The target is a putative pre-16S rRNA nuclease from Candidatus Paceibacterota.

Target sequence: MTKVLAVDFGTKRVGLAISMGTLAVPLKVIPNDESLCSEMEKVLREENVQKVVVGLSEGEMAHKTEEFVKHFCPLFEQIEFEFFDETLSSNEVEKRLNQAGIKKATRSGPIDHFAAALILENWIEQTGFKG

Starting minibinder: ERERRRERERRRKQEEEAKKIVEEFKKQLKEKFDVESIKEIIKKFLKGKGVNPRKILTLFAIAISAIFAEMGGSDEVARKFYQVLAEIEEEAEQ

Computed backbone of the complex, before any changes:
């Protein structure tokens, strides 16, 4: 079965989600600091990832995201990297959490991996990924 | 216009039912978690709905992740939940 990792790349944090069959689930949040590449490599290896879907926002963040992938992608010849333009705003993530009954006031911690899971779900829906 | 109103009402109803399932998840996590009971409750909820279960199941995965972060649950237990959700999704696709 093909394992797909989705990435929500941010200046301070990177959110990760992973496919289980055709189901998108949140995986983890890692800091965007000097440990980023080693933590990403560990995830790719441990989860046996074959494809990485990187969400693209607009403006300067898109440039930073593209620069990260440009330097990271060549390290993994057998892993396919793809950009996906259908990003979700923080408001959309909050809306979906509310639909699940999880309110902002009672939630702790970052939500970047939830955003990544919603990116992956959208990618699966758009591409018809079958797992 | 009439078709769009019916679709919006169906979505609202399904969202309310999904909220009830999440609240039941929270309750069972606090008392005693039973993977097979949760699987059956979710399967019953999804049966005959006519919606794409993948989107709802991803919301359940997000809800579980958020609850476990709040309660200090282990990644291993959360992963077992995700695997149950994936099994349900796979069965619904057939």
């Amino acid at each position: 079965m093909t394992k797909v990792l989705a990435v929500d790349f941010g200046t301070k944090r990177v959110g990760l989600a992973i496919s289980m069959g055709t189901l998108a689930v949140p995986l983890k949040v890692i800091p965007n600091d000097e440990s980023l590449c080693s933590e990403m490599e560990k995830v790719l290896r441990e989860e046996n990832v074959q494809k990485v879907v990187v969400g693209l926002s607009e403006g300067e963040m898109a440039h930073k995201t593209e620069e990260f992938v440009k330097h990271f992608c060549p390290l993994f010849e057998q892993i396919e990297f793809e950009f996906f333009d259908e990003t979700l705003s923080s408001n959309e993530v909050e809306k979906r959490l509310n639909q699940a009954g999880i309110k902002k006031a009672t939630r702790s911690g970052p939500i970047d991996h939830f955003a990544a899971a919603l990116i992956l779900e959208n990618w699966i829906e758009q591409t018809g990924f079958k797992g | 216009e009439r078709e769009r109103r019916r679709e919006r009402e169906r979505r609202r109803k399904q969202e309310e039912e999904a909220k009830k399932i999440v609240e039941e998840f929270k309750k069972q996590l606090k008392e005693k978690f039973d993977v097979e009971s949760i699987k059956e409750i979710i399967k019953k909820f999804l049966k005959g709905k006519g919606v794409n279960p993948r989107k709802i199941l991803t919301l359940f995965a997000i809800a579980i992740s958020a609850i476990f972060a709040e309660m200090g649950g282990s990644d291993e237990v959360a992963r077992k939940f995700y695997q149950v959700l994936a099994e349900i999704e796979e069965e619904a696709e057939q």

Every structure and binding outcome here comes from computation rather than experiment.

Round 1 changes the binder's Arg11 to Glu, Glu15 to Gln and Glu89 to Leu. Arg11 has no steady contact, while Glu15 and Glu89 hydrogen bond to target Gln99 and Thr22, respectively. In this model, the mutations appear to leave the binder better at binding, and all three enter the working design. Leu89 packs against target Thr22 and Leu23, and binder Glu93 takes over the hydrogen bond. Adding a greasy contact while preserving the polar one may explain the gain.

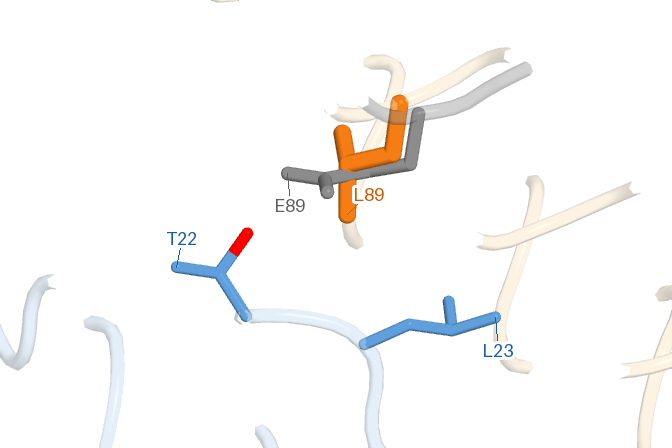
Glu89 to Leu beside target Thr22 and Leu23, with the old side chain gray, the new one orange and target residues blue. The close-ups each come from a single predicted structure, whose polar contacts are dashed; the text counts only contacts that most of the models share.

Round 2 tries Gln15 to Asn, Ile62 to Met and Tyr82 to Phe. Gln15 touches target Gln99, Ile62 sits among target Pro26, Phe114, Ala117 and Leu118, and Tyr82 covers target Met20, Val25 and Pro26. Predicted binding holds steady, so the working design stays. Met62 shifts toward target Leu97 and Ala100, and Phe82 keeps the ring's neighbors. Both remain hydrophobic, which probably suits these patches.

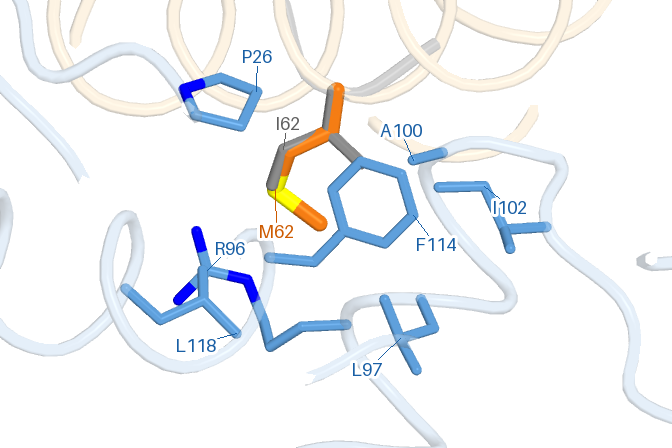
Ile62 to Met among target Leu97, Ala100, Phe114 and Leu118.

Round 3 makes Asn52 to Asp, Ile62 to Arg and Ala86 to Lys. Asn52 grazes target Glu125, Ile62 fills its hydrophobic pocket, and Ala86 touches target Met20 and Leu23. Next to the working design, this variant is predicted to bind far worse, with no reliable placement on the target. Burying arginine's charge among oily side chains is a likely cause, though Asp52 could also repel target Glu125.

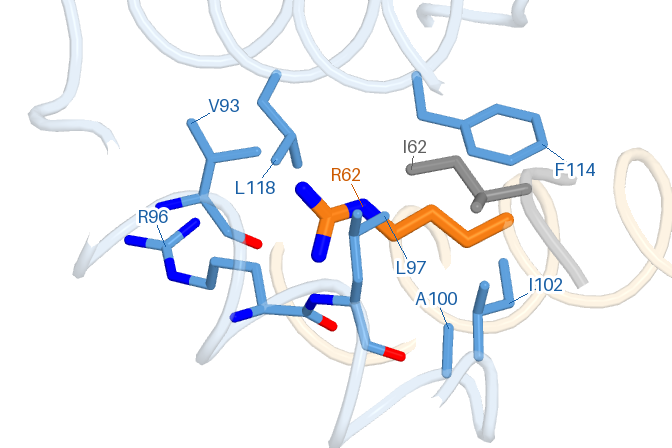
Ile62 to Arg, overlaid on the earlier design's pose, near target Leu97, Phe114 and Leu118.

Round 4 brings Lys55 to Pro, Ile62 to Val and, again, Ala86 to Lys. Lys55 forms a salt bridge with target Glu121, while the other two occupy their nonpolar patches. The modelled binder appears no better or worse, and nothing is kept. Pro55 still touches target Glu121, Val62 meets target Leu97 and Phe114, and Lys86 rests on target Met20. Lys86 is tolerated here, which points suspicion for round 3 at the other mutations.

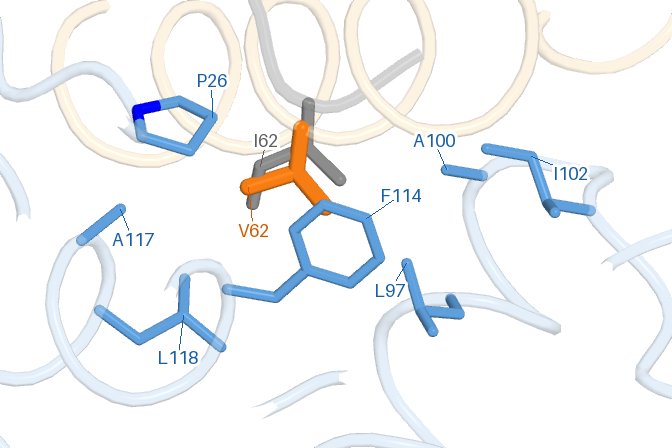
Ile62 to Val near target Leu97 and Phe114.

Round 5 changes Ala61 to Gln, Tyr82 to Leu and Glu93 to Thr. Ala61 and Tyr82 both lie against target Val25, and Glu93 hydrogen bonds to target Thr22. Predicted binding deteriorates sharply, and no convincing complex forms. Glutamine may be too large for alanine's space, and leucine lacks tyrosine's broad ring, but the effects cannot be separated.

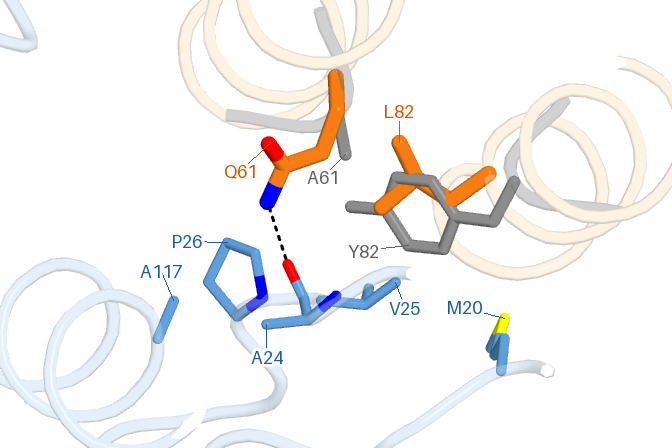
Tyr82 to Leu and Ala61 to Gln around target Met20, Val25 and Pro26.

Round 6 tries Arg54 to Leu, Ile62 to Tyr and Ser65 to His. Arg54 pairs with target Glu125 and packs on target Glu121 and Ile124, while Ile62 and Ser65 share target Pro26 and Phe114. This variant is expected to bind far worse than the working design. His65 gains hydrogen bonds to target His113 and the Pro26 backbone, but Leu54 cannot make a salt bridge, and binder Thr58 loses its bond to the target's Ala24 backbone. Tyr62, now reaching target Arg96, may be too bulky for the pocket.

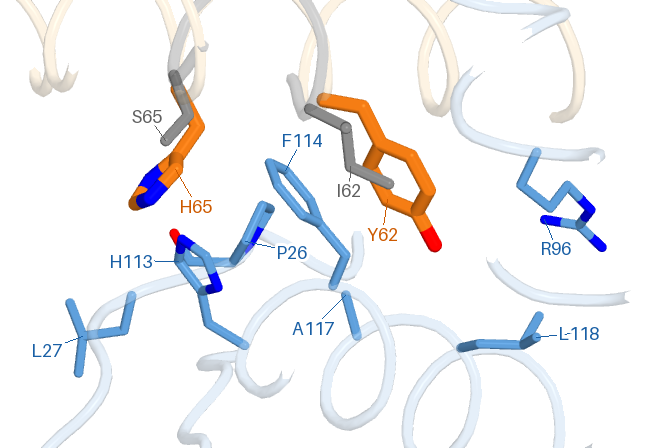
Ile62 to Tyr and Ser65 to His near target Pro26, Arg96, His113 and Phe114.

Round 7 makes Lys19 to Arg, Ser65 to Arg and Gln83 to Tyr. Lys19 touches target Gln99, Ser65 meets target Pro26 and Phe114, and Gln83 skims target Met20. In the model, the mutations leave binding about where it was, and none is kept. Arg19 stays on target Gln99, Tyr83 settles on target Met20, and Arg65 adds target His113. Position 65 seems to have room for a long, flexible side chain.

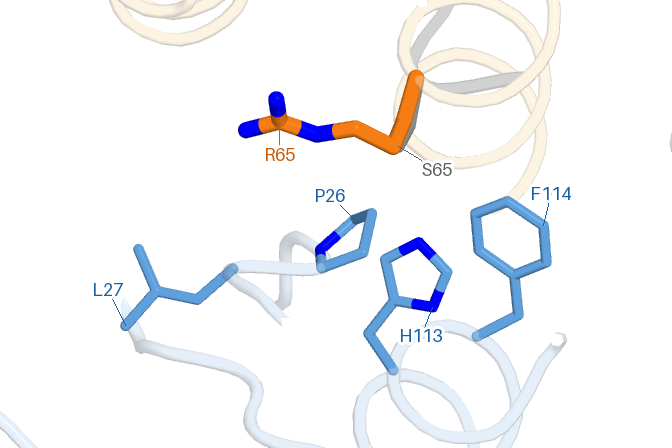
Ser65 to Arg beside target Pro26, His113 and Phe114.

Round 8 combines Val51 to Glu, Ile62 to Met and Ala78 to Thr. Of the old residues, only Ile62, in its pocket, makes steady contact. Predicted binding improves, and this becomes the working design. Glu51 forms a salt bridge with target Arg96, Met62 packs on target Pro26, Leu97, Phe114 and Leu118, and Thr78 makes no lasting contact. The binder's first helix also picks up target Ala100 and Gly101. Since Met62 came with no net gain in round 2, the new charge pair is an appealing explanation, though it is not isolated.

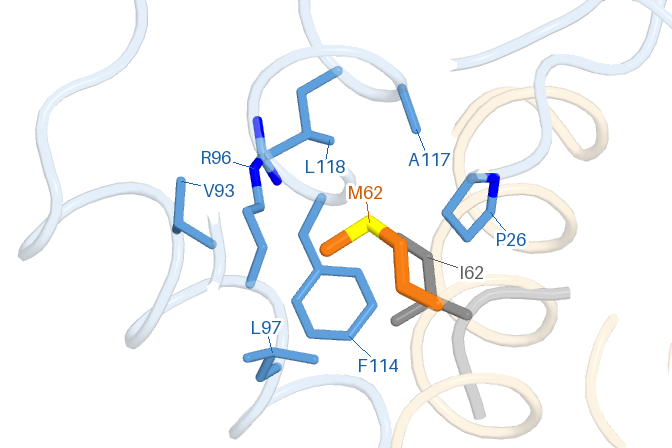
Ile62 to Met among target Pro26, Leu97, Phe114 and Leu118.

Round 9 changes Lys55 to Arg, Ala63 to Gly and Ser65 to Lys. Lys55 lies along target Glu121 and Glu125, Ala63 touches target Ile102, and Ser65 meets target Pro26 and Phe114. Against the new working design, the variant is predicted to bind worse. Arg55 pairs with target Glu121 and Lys65 bonds to the target's Leu27 backbone, but Gly63 hardly reaches target Ile102, and Glu51's salt bridge disappears. Glycine removes a packing methyl group and may loosen the helix.

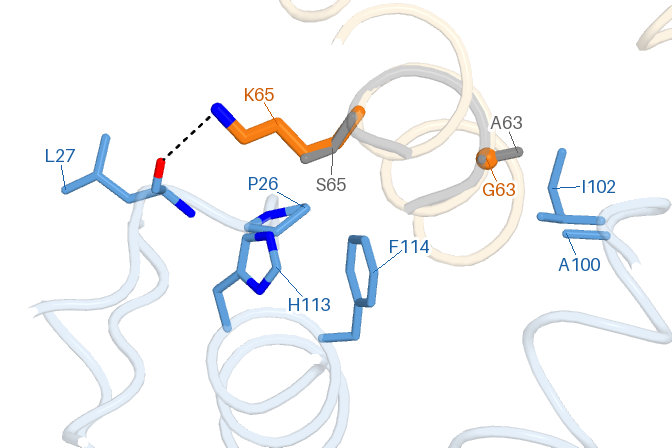
Ser65 to Lys and Ala63 to Gly near target Leu27, Ile102 and Phe114.

Round 10 tries Phe60 to Tyr, Arg79 to Leu and Tyr82 to Phe. Phe60 brushes target Ala100, Arg79 pairs with target Glu47, and Tyr82 now hydrogen bonds to the target's Pro26 backbone. The computed effect is poorer binding. Tyr60 has no steady contact, Leu79 loses the salt bridge, and Phe82 keeps its packing but has no hydroxyl to bond with. Because Phe82 was tolerated in round 2, the lost charge is the likelier cause.

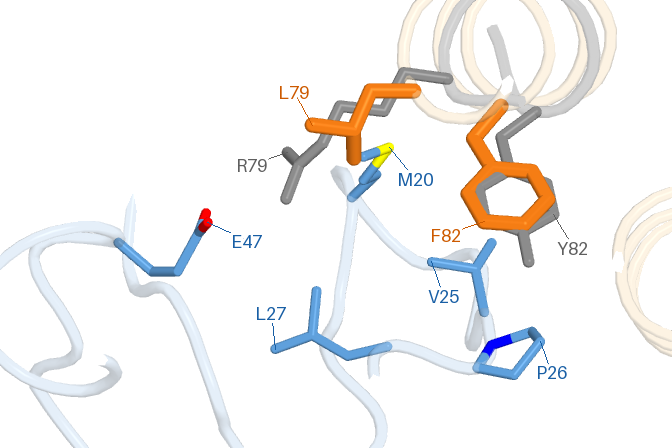
Tyr82 to Phe and Arg79 to Leu near target Met20, Pro26 and Glu47.

Round 11 repeats Ala63 to Gly and Ser65 to Lys, this time with Ile64 to Val. Ala63 touches target Ile102, Ser65 meets target Pro26 and Phe114, and Ile64 has no steady partner. Predicted binding deteriorates. Lys65 again reaches target His113, Gly63 again has little hold on target Ile102, and Glu51's salt bridge is lost. The resemblance to round 9 implicates the shared mutations.

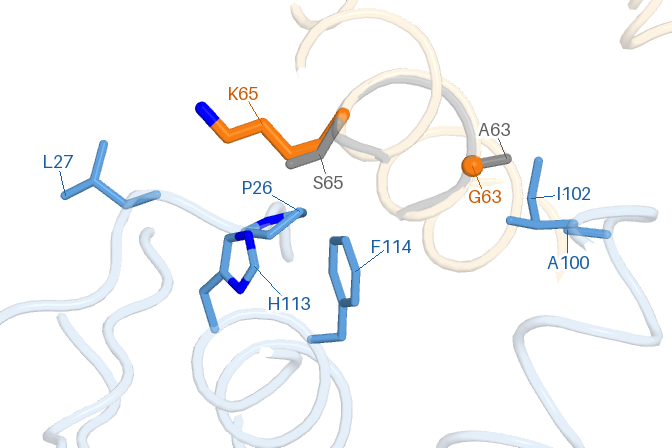
Ser65 to Lys and Ala63 to Gly near target Ile102, His113 and Phe114.

Round 12 makes Gln15 to Arg, Leu57 to Ile and Leu85 to Ile. Gln15 rests on target Asn98, and both leucines lightly touch target Leu23. Next to the working design, the variant is modelled as binding far worse. Both isoleucines pack on target Leu23, while Arg15 only grazes target Gln99, and binder Ala18 and Lys19 slip off target Ala100 and Gly101. These contacts do not explain so large a drop.

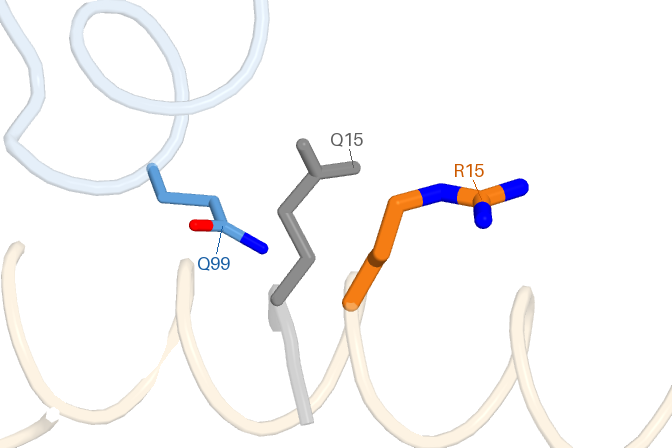
Gln15 to Arg near target Gln99, with the old binder overlaid on the new pose.

Round 13 brings Lys19 to Glu, Ser65 to Lys and Leu85 to Ile. Lys19 touches target Gly101 and the like-charged Lys103, Ser65 meets target Pro26 and Phe114, and Leu85 skims target Leu23. In this model, binding appears unchanged, so the working design stands. Glu19 pairs with target Lys103, Lys65 bonds to the target's Leu27 backbone, and Ile85 packs on target Leu23. Tolerance of Lys65 here makes Gly63 the main suspect in rounds 9 and 11.

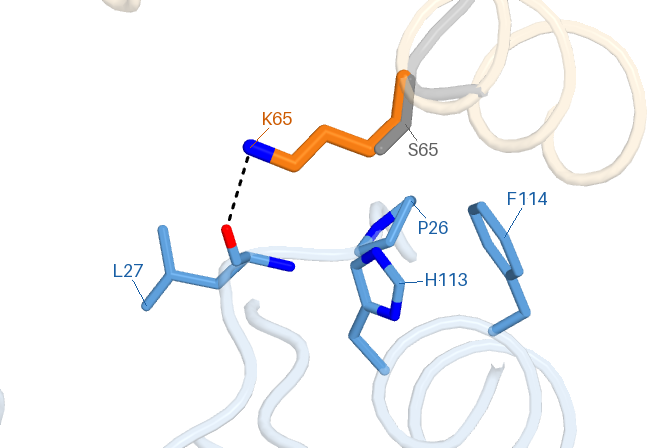
Ser65 to Lys beside target Pro26, Leu27, His113 and Phe114.

Round 14 changes Ala61 to Arg, Arg79 to Gln and Glu93 to Arg. The old residues contact target Val25, Glu47 and Thr22, respectively. Predicted binding falls steeply, leaving no trustworthy pose. As in round 5, a large polar residue at 61 probably crowds the target's strand, although both rounds also replace Glu93, and this one removes Arg79's charge.

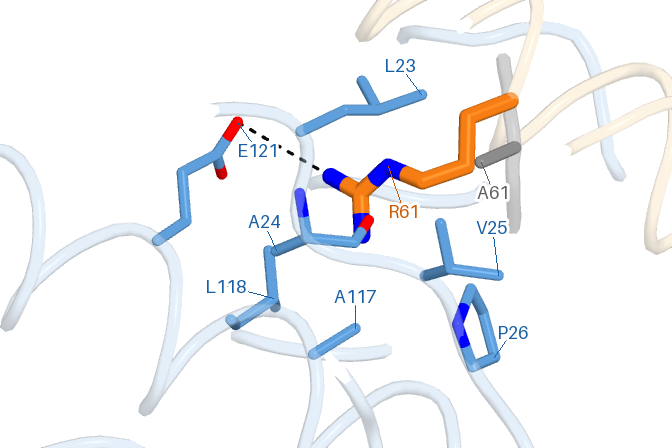
Ala61 to Arg near target Ala24, Val25 and Pro26.

Round 15 tries Val22 to Leu, Leu57 to Met and Tyr82 to Val. Val22 touches target Gly101 and Ile102, Leu57 brushes target Leu23, and Tyr82 covers target Met20, Val25 and Pro26. The variant is expected to bind far worse than the working design. Leu22 moves to target Ala100, Met57 remains a marginal contact, and Val82 no longer reaches target Pro26. Together with round 5, this suggests that position 82 needs an aromatic ring's reach.

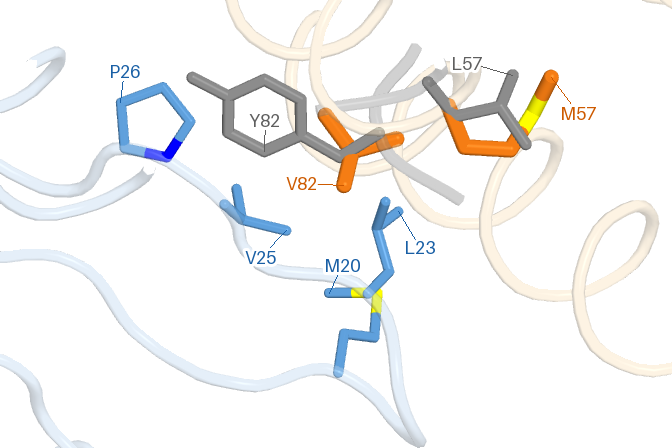
Tyr82 to Val and Leu57 to Met near target Met20, Leu23, Val25 and Pro26.

Round 16 makes Glu51 to Leu, Asn52 to Asp and Leu59 to Tyr. Glu51 and Leu59 both engage target Arg96, and Asn52 hydrogen bonds to target Glu125. The modelled binder comes out worse. Leu51 finds no steady partner, Tyr59 shifts to target Ala100, and Asp52 sits near target Glu121 and Glu125. Trading a salt bridge for charge repulsion is a plausible cause.

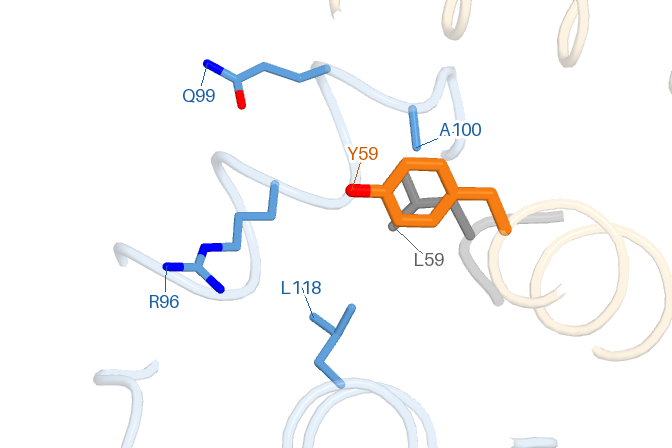
Leu59 to Tyr near target Arg96 and Ala100.

Round 17 combines Ala18 to Thr, Lys55 to Asn and Arg79 to Ile. Ala18 packs on target Ala100, Lys55 lies along target Glu121 and Glu125, and Arg79 pairs with target Glu47. Predicted binding declines. Thr18 only brushes target Gln99, Asn55 keeps just target Glu121, and Ile79 scarcely touches target Met20. Position 55 tolerated proline earlier, so losing Arg79 may matter more.

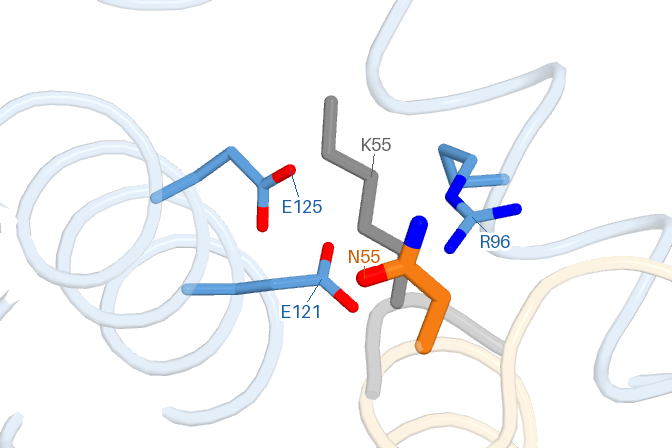
Lys55 to Asn near target Glu121 and Glu125.

Round 18 changes Glu51 to Gln, Arg54 to Glu and Lys55 to Arg. Glu51 pairs with target Arg96, Arg54 forms salt bridges with target Glu121 and Glu125, and Lys55 lies against the same glutamates. Compared with the working design, the variant is predicted to bind worse. Gln51 loses its partner and Glu54 nearly leaves the surface. Arg55 takes over both glutamates but comes close to target Arg96, and apparently cannot offset the losses.

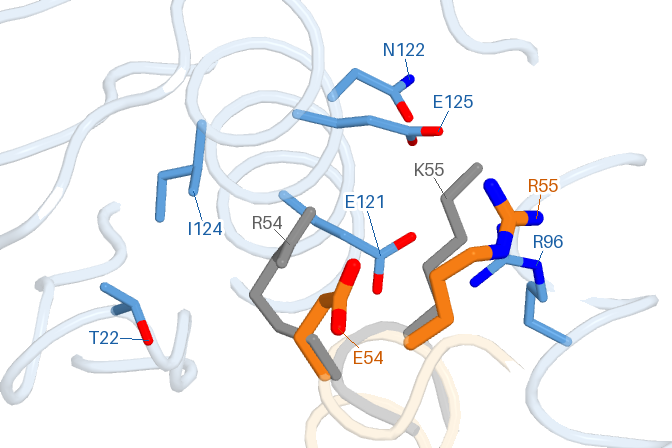
Lys55 to Arg and Arg54 to Glu near target Arg96, Glu121 and Glu125.

The best design overall is that of round 8, carrying Arg11 to Glu, Glu15 to Gln, Val51 to Glu, Ile62 to Met, Ala78 to Thr and Glu89 to Leu. It is predicted to bind far better than the start, with a confidently modelled interface.

Final sequence: ERERRRERERERKQQEEAKKIVEEFKKQLKEKFDVESIKEIIKKFLKGKGENPRKILTLFAMAISAIFAEMGGSDEVTRKFYQVLAEILEEAEQ

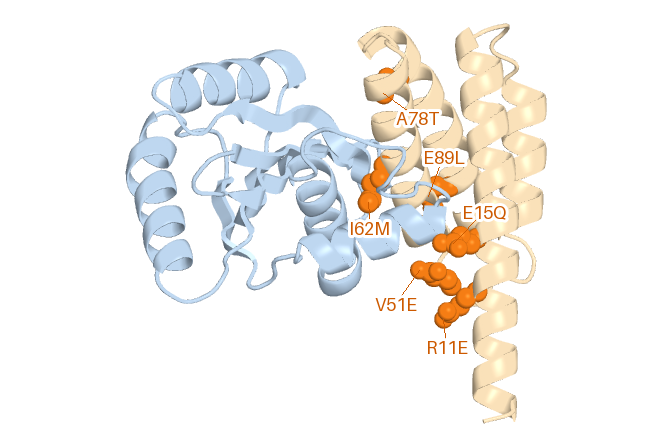
The whole final complex, with the target pale blue, the binder pale orange and side chains that differ from the start as orange spheres.

Although mutations always came in groups, the predictions favor a hydrophobic center with matched charges around it. Binder position 62 suits a nonpolar, nonaromatic side chain such as Met against target Leu97, Phe114 and Leu118. Position 82 wants an aromatic ring over target Met20, Val25 and Pro26, and Leu suits 89 beside target Leu23. Alanine looks safest at 61 and 63, while 65 accepts Ser, Lys or Arg.

Around that center, the predictions favor binder Glu51 facing target Arg96, Arg54 facing target Glu121 and Glu125, and Arg79 facing target Glu47, with Glu93 bonding to target Thr22. They disfavor removing those charges, bulk at 61, Arg or Tyr at 62, Gly at 63, a smaller aliphatic residue at 82, and Asp at 52 beside the target's acidic patch.